Reading the interface between a nanobody and a polyketide cyclase/dehydrase

Target, a polyketide cyclase/dehydrase from Amycolatopsis: MTLTTPGRAETRTISVAAPPARVLEYLADPRHIPEWAPRFATAVDHDHDDIWRVQTEGGPQRVAVRVAADHGVVDVVSADAPNLGLFTRVVPNLTGAELIFSLFFPDGTDPSAVDAQMVVVGEELRAVRDRVESGR

Starting nanobody: EVQLLESGGGEVQPGGSLRLSCAASGFTFSKSLLSWYRQAPGKQREWVSVITDSGSTYYAESVKGRFTISRDNAKNTLYLQMSSLRAEDTAVYYCAKLEYGKIGQLEAYWGQGTLVTVKP

Co-folded model of the target and the binder:
């Protein structure tokens, strides 16, 4: 019998001086991914349905972009391994928003690689904030 | 193929300084995410610092303010300037190229390492 075991989870947040709807609108469009996650994506093209093709340094990948706007959800996950990716929530923070990025790492992932990844995640959060705030 | 060769390790007194170098080849250096890691005897490898292709730098809390990462894209060389060295900085230091495997998953290509020893 195989028991269900969670992996390592890492979550980072940032406060955004904009309404949740503005943050969600920006994030829900996958064509913006190269703007806030340039270390991951150099180009993004629509494939079909919620599937997008992403050009990365390591080669092309397919991602599923799962949006539930009325619940503040924008997940960007691997199409071939949907438990891997970026799980995003946007919630109200008084009159502004709190942007929440969560990532999950499989057993055997090098802990030092996780640390480096979370530095990049901090950069991505700041990029989203700066883009959304400057659009006003 | 990715090749990384570290140099500049050695013995140093506490409070001293060293500059590590990493000569790189086999990839587009100027567009790569580059990092230093270290492994002390009997411990797991730990992240030290990363520098992005745009030149932004980030550091582990244990080295912040004492270590400076830099890159010279013309020489395909990554550097780590270490100062105010302490006994706990004794480790083999590794240069690494980081790239995305799957979304949210960085993978590393490692060098052979260079030993830094901080002795009284």
């Amino acid at each position: 019998m195989t028991l269900t075991t969670p992996g390592r989870a890492e979550t980072r947040t940032i406060s955004v001086a904009a309404p949740p709807a503005r943050v969600l609108e920006y994030l829900a469009d996958p064509r913006h991914i190269p703007e806030w996650a340039p270390r991951f994506a150099t180009a993004v093209d629509h494939d079909h349905d919620d599937i997008w093709r992403v050009q990365t340094e390591g080669g092309p990948q397919r991602v599923a972009v799962r949006v539930a706007a009325d619940h503040g959800v924008v997940d960007v996950v691997s199409a071939d391994a949907p438990n891997l990716g970026l799980f995003t929530r946007v919630v109200p923070n008084l009159t502004g928003a709190e942007l929440i990025f969560s990532l999950f790492f499989p057993d055997g992932t090098d802990p030092s690689a996780v640390d480096a990844q979370m530095v990049v995640v901090g950069e991505e959060l700041r990029a989203v904030r700066d883009r959304v705030e400057s659009g006003r | 193929e990715v090749q990384l060769l570290e140099s500049g390790g050695g013995e140093v007194q506490p409070g001293g300084s060293l500059r590590l170098s990493c000569a790189a080849s086999g990839f587009t250096f100027s567009k790569s995410l580059l990092s230093w890691y270290r492994q002390a005897p009997g411990k797991q490898r730990e992240w030290v610092s990363v520098i992005t292709d745009s030149g932004s730098t980030y550091y582990a809390e244990s080295v912040k303010g004492r270590f400076t990462i830099s890159r010279d894209n013309a020489k395909n060389t990554l550097y780590l300037q270490m100062s105010s060295l302490r006994a706990e900085d004794t480790a083999v230091y590794y240069c690494a190229k980081l790239e995305y495997g799957k979304i949210g998953q960085l993978e590393a290509y490692w060098g052979q390492g260079t030993l830094v020893t901080v002795k009284p």

The site combines a helix carrying target Gln117, Val119 and Glu123, loops bearing Arg39, Phe40 and Glu57, and neighboring strands. The nanobody's framework rests on the helix, CDR2 spans the helix and Arg39, and CDR3 reaches the strands. Numbering is sequential along each chain, not by antibody convention.

All structures and binding effects here are computed estimates that await experimental confirmation. Each mutant is made from, and compared with, the incumbent: the best design so far.

1. Hypothetically, would I103H make this nanobody worse at binding or better? Worse, by prediction. In CDR3, Ile103 nestles against target Phe40, Val76, Val77, Ser78 and Gly85, and its backbone hydrogen-bonds to Gln61. The mutant cannot be placed reliably; polar histidine probably suits this largely greasy pocket poorly.

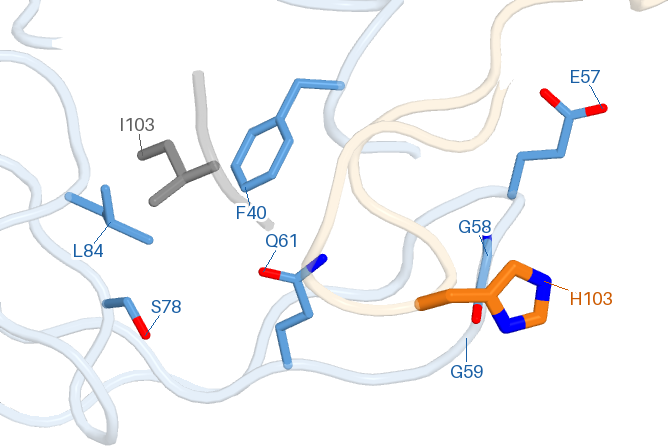
I103H laid onto the incumbent's pose, with the old side chain gray, the new one orange, and target residues including Phe40, Gln61 and Ser78 blue. Throughout, dashed lines are the polar contacts of just the one model drawn; only those that persist from model to model count as bonds in the text.

2. Could you tell whether I103L loses or gains affinity? It is predicted to lose affinity. Leucine matches isoleucine in size and greasiness, yet no dependable binding arrangement emerges. The target pocket around Phe40 and Val76 seems sensitive to where the side chain branches.

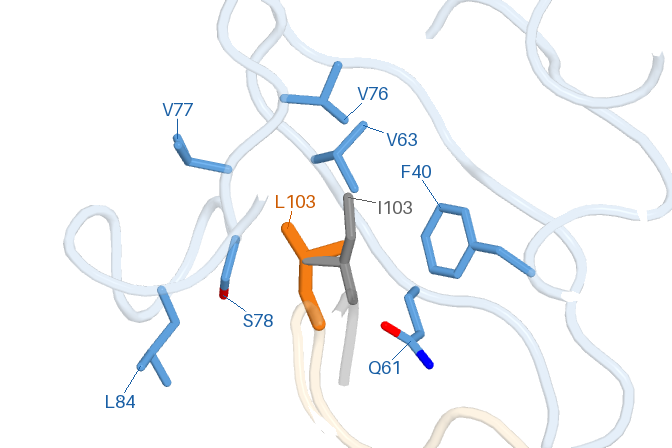
I103L among target Phe40, Val63, Val76 and Val77.

3. Briefly, what does G101N do to binding? Essentially nothing in the model, so glycine stays. Either residue at this CDR3 position bonds to target Gln61 through its backbone. Binder Leu33 gains contact with target Arg39, perhaps offsetting the loss of binder Thr52's hydrogen bond to that arginine and binder Tyr100's packing against target Gln117.

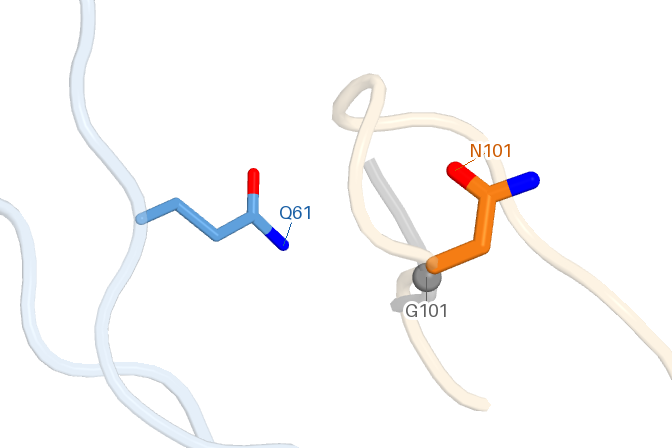
G101N beside target Gln61.

4. Which direction does affinity move with Q105V? Downward, as computed. In CDR3, Gln105 lies against target Leu84 and Phe105, with a backbone hydrogen bond to Gln117. Valine leaves the binding mode uncertain; its short, branched side chain may lack glutamine's reach and polar tip.

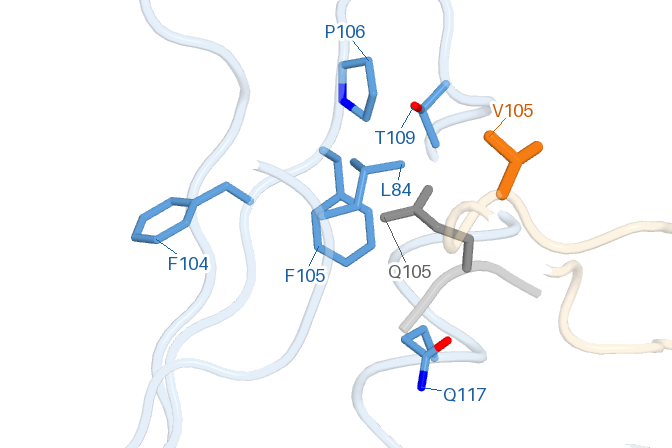
Q105V overlaid on the incumbent's pose near target Leu84, Phe105 and Gln117.

5. Would T52E make binding worse or better? Worse, the model suggests. Thr52 in CDR2 both touches and hydrogen-bonds to target Arg39. Glutamate could in principle pair with arginine, but no convincing complex results, possibly because it is too long for this spot.

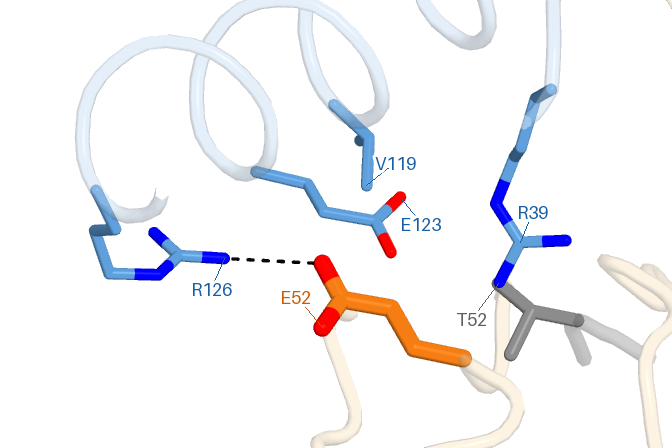
T52E with target Arg39, Glu123 and Arg126.

6. Does Y100L lose or gain affinity relative to the incumbent? It loses predicted affinity. Tyr100 in CDR3 leans on target Arg39, Phe40 and Gln117 and hydrogen-bonds to the last. Leucine, whose side chain cannot hydrogen-bond, yields no trustworthy placement.

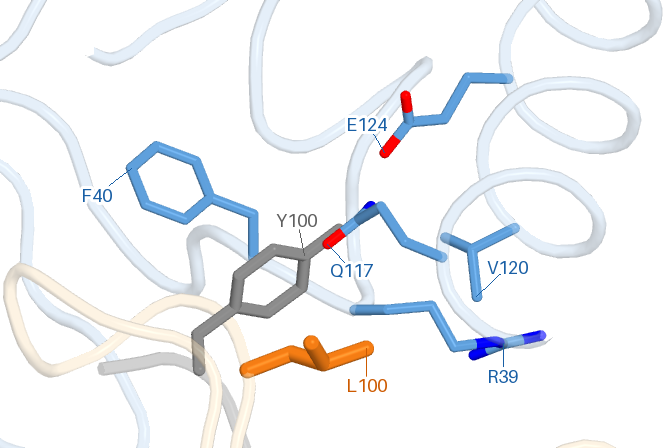
Y100L set onto the incumbent's pose beside target Arg39, Phe40 and Gln117.

7. In short, how does Y100S affect binding? Hardly at all by prediction, and tyrosine stays. Serine still touches target Phe40 and hydrogen-bonds to Arg39's backbone. Binder Thr52 and Ser54 lose their hydrogen bonds to Arg39, as does binder Ile103 to target Gln61. Since serine is tolerated where leucine is not, a hydroxyl may matter more than bulk.

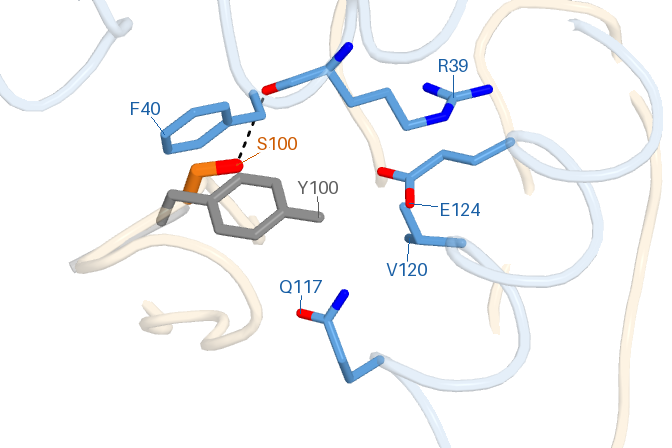
Y100S near target Arg39, Phe40 and Gln117.

8. Which way does I103F send affinity? Downward, in the calculation. Phenylalanine is hydrophobic too, but isoleucine's fit against target Phe40 and the strands gives way to an unresolved binding mode. The flat ring is probably the wrong shape.

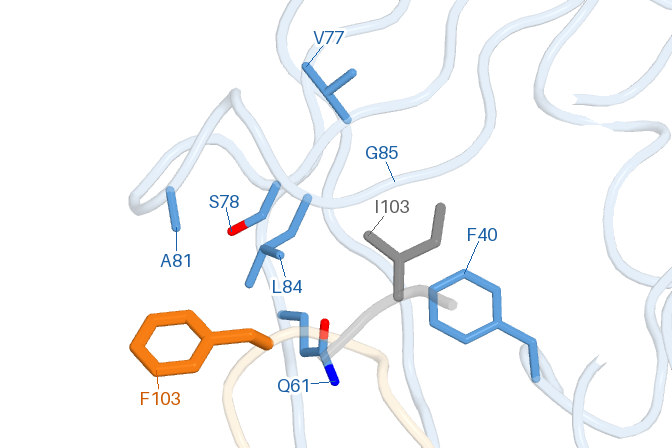
I103F superimposed on the incumbent's pose amid target Phe40, Val77 and Ser78.

9. Would the nanobody bind worse or better with I103W? Worse, as modelled. Tryptophan is larger still, and no credible arrangement replaces isoleucine's contacts. Together with histidine, leucine and phenylalanine, it suggests that this pocket selects for isoleucine's particular shape.

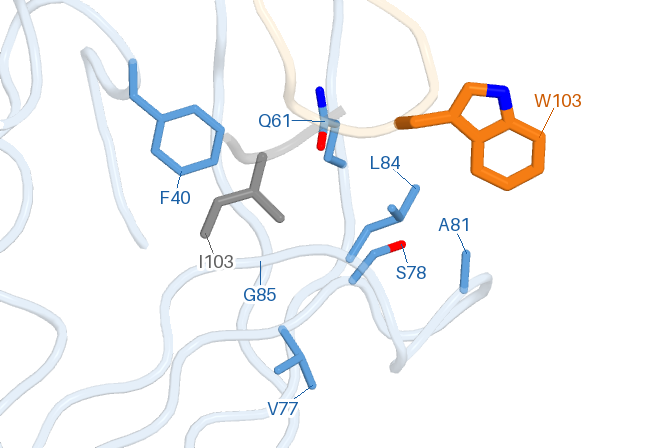
I103W laid onto the incumbent's pose by target Phe40, Ser78 and Leu84.

10. Can you say whether S54D loses or gains affinity? It gains predicted affinity and becomes the incumbent. In CDR2, serine's hydrogen bond to target Arg39 becomes a salt bridge, alongside that of binder Asp53. Binder Tyr58 also gains a hydrogen bond to target Glu123. These gains apparently outweigh bringing Asp54 near that glutamate's like charge.

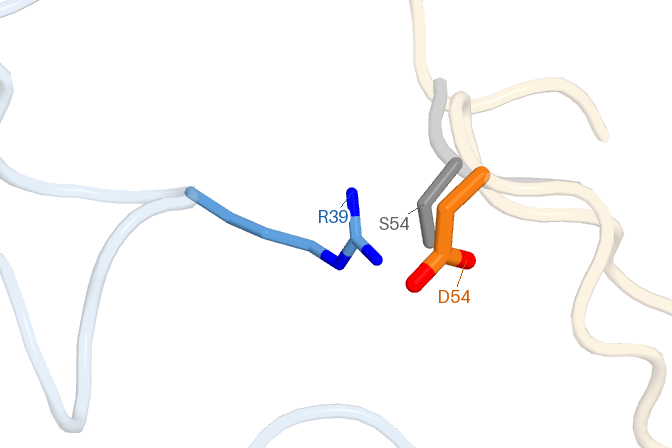
S54D next to target Arg39.

11. Briefly, what does Y58K do to binding? It severely impairs predicted binding. Tyr58 in CDR2 rests on target Val119 and hydrogen-bonds to Glu123 and Arg126. The lysine mutant has no reliable placement; plausibly it misses the ring's packing and is repelled by Arg126.

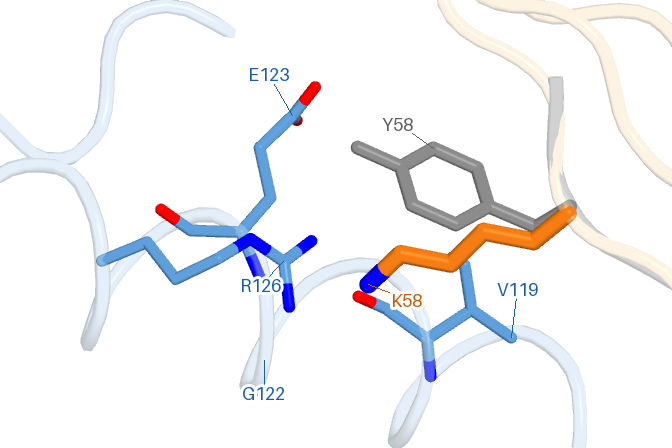
Y58K overlaid on the incumbent's pose along target Val119, Glu123 and Arg126.

12. Where does affinity go with V50L? Sharply upward by prediction, so this mutation joins S54D in the incumbent. In CDR2, Val50 sits against target Val119, whereas leucine only grazes Ala116 and Val120. Binder Trp47 and Leu106 lose contact with target Asp115 and Ala116, respectively. Leucine may fill space beside the helix better, but the contacts do not explain so large a gain.

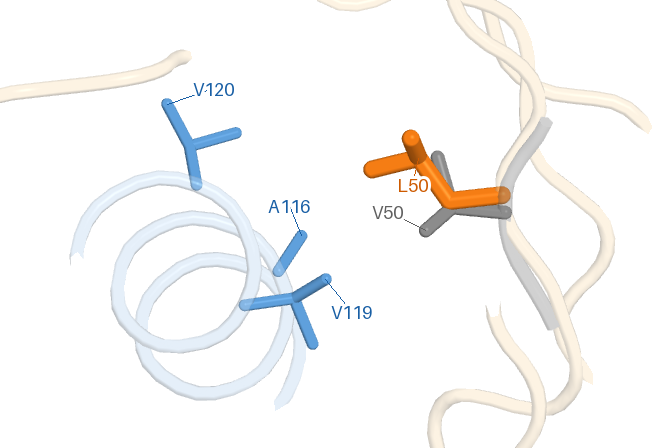
V50L facing target Ala116, Val119 and Val120.

13. Hypothetically, would L33W make binding worse or better? Far worse, according to the model. Leu33 in CDR1 lies against target Arg39 in the incumbent. With tryptophan the complex is uncertain, perhaps because the large ring crowds the arginine that CDR2 holds.

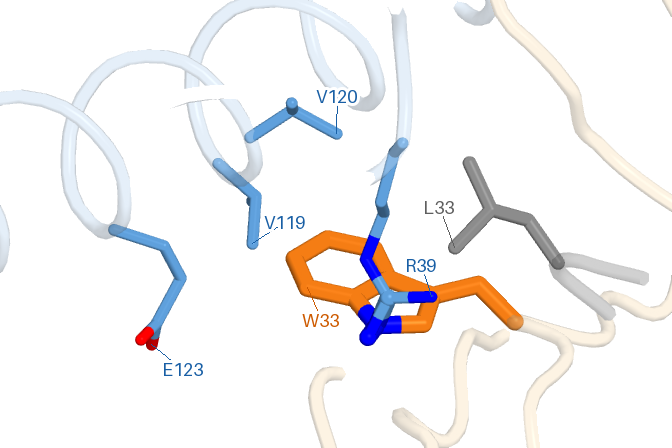
L33W placed on the incumbent's pose near target Arg39, Val120 and Glu123.

14. Does G101K lose or gain affinity? It gains, as computed, and is carried into the incumbent. The backbone hydrogen bond to target Gln61 persists and no new contact explains the result. Since asparagine makes little difference here, lysine's positive charge may help through longer-range attraction.

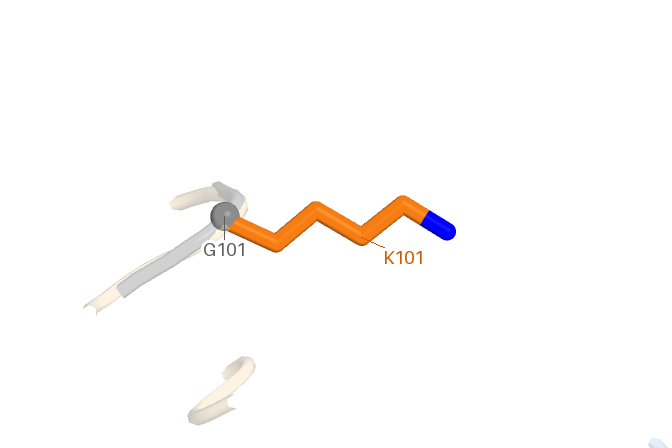
G101K, with no target residue close enough to be drawn.

15. In brief, what is the effect of E99R on binding? Next to none is predicted, so glutamate stays. In CDR3, Glu99 sits near the like charge of target Glu57. Arginine removes that repulsion and touches Glu57 but forms no salt bridge, which may be why little changes.

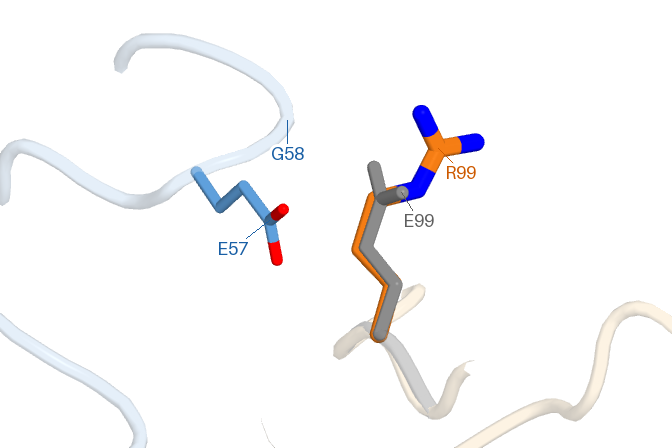
E99R beside target Glu57 and Gly58.

16. Which direction does affinity take with Q105D? Steeply downward, by prediction. Binder Gln105 now touches target Leu84 and hydrogen-bonds to Phe104's backbone; aspartate keeps only the backbone bond to Gln117. Binder Tyr37 loses its hydrogen bond to target Ser112, and binder Lys102 leaves target Ala81, although binder Trp47 and Glu99 gain contact with target Asp115 and Glu57, respectively. Like valine, aspartate seems too short.

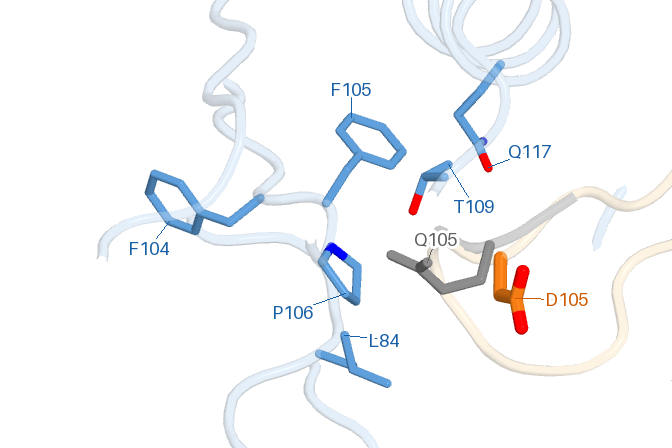
Q105D with target Leu84, Phe104 and Gln117.

The best design carries S54D, V50L and G101K and is predicted to bind far better than the start: EVQLLESGGGEVQPGGSLRLSCAASGFTFSKSLLSWYRQAPGKQREWVSLITDDGSTYYAESVKGRFTISRDNAKNTLYLQMSSLRAEDTAVYYCAKLEYKKIGQLEAYWGQGTLVTVKP

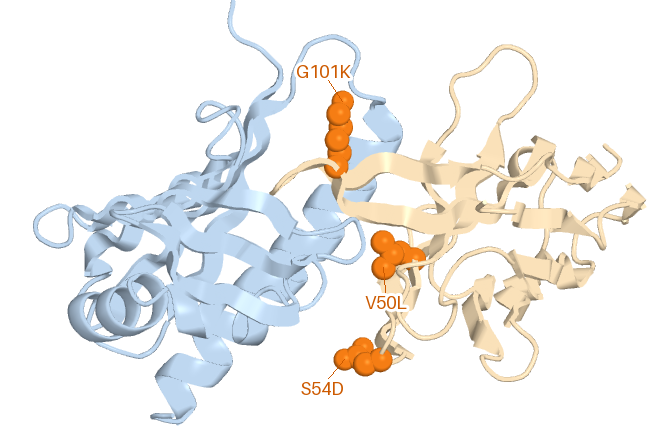
The whole final complex, with the target pale blue, the binder pale orange and side chains that differ from the start as orange spheres.

For this target, the predictions favor a binder that surrounds target Arg39 with Thr52, Asp53 and Asp54, and meets the helix with Leu50 and Tyr58, supported by framework Tyr37 and Trp47. In CDR3, they favor isoleucine at 103 for the hydrophobic pocket, glutamine's reach at 105, lysine at 101 and a hydroxyl-bearing residue at 100, while Lys97 pairs with target Glu57. Binder position 99 tolerates either glutamate or arginine.

They disfavor reshaping binder Ile103, even to leucine, and shortening Gln105, along with leucine at 100, glutamate at 52, lysine at 58 and tryptophan at 33.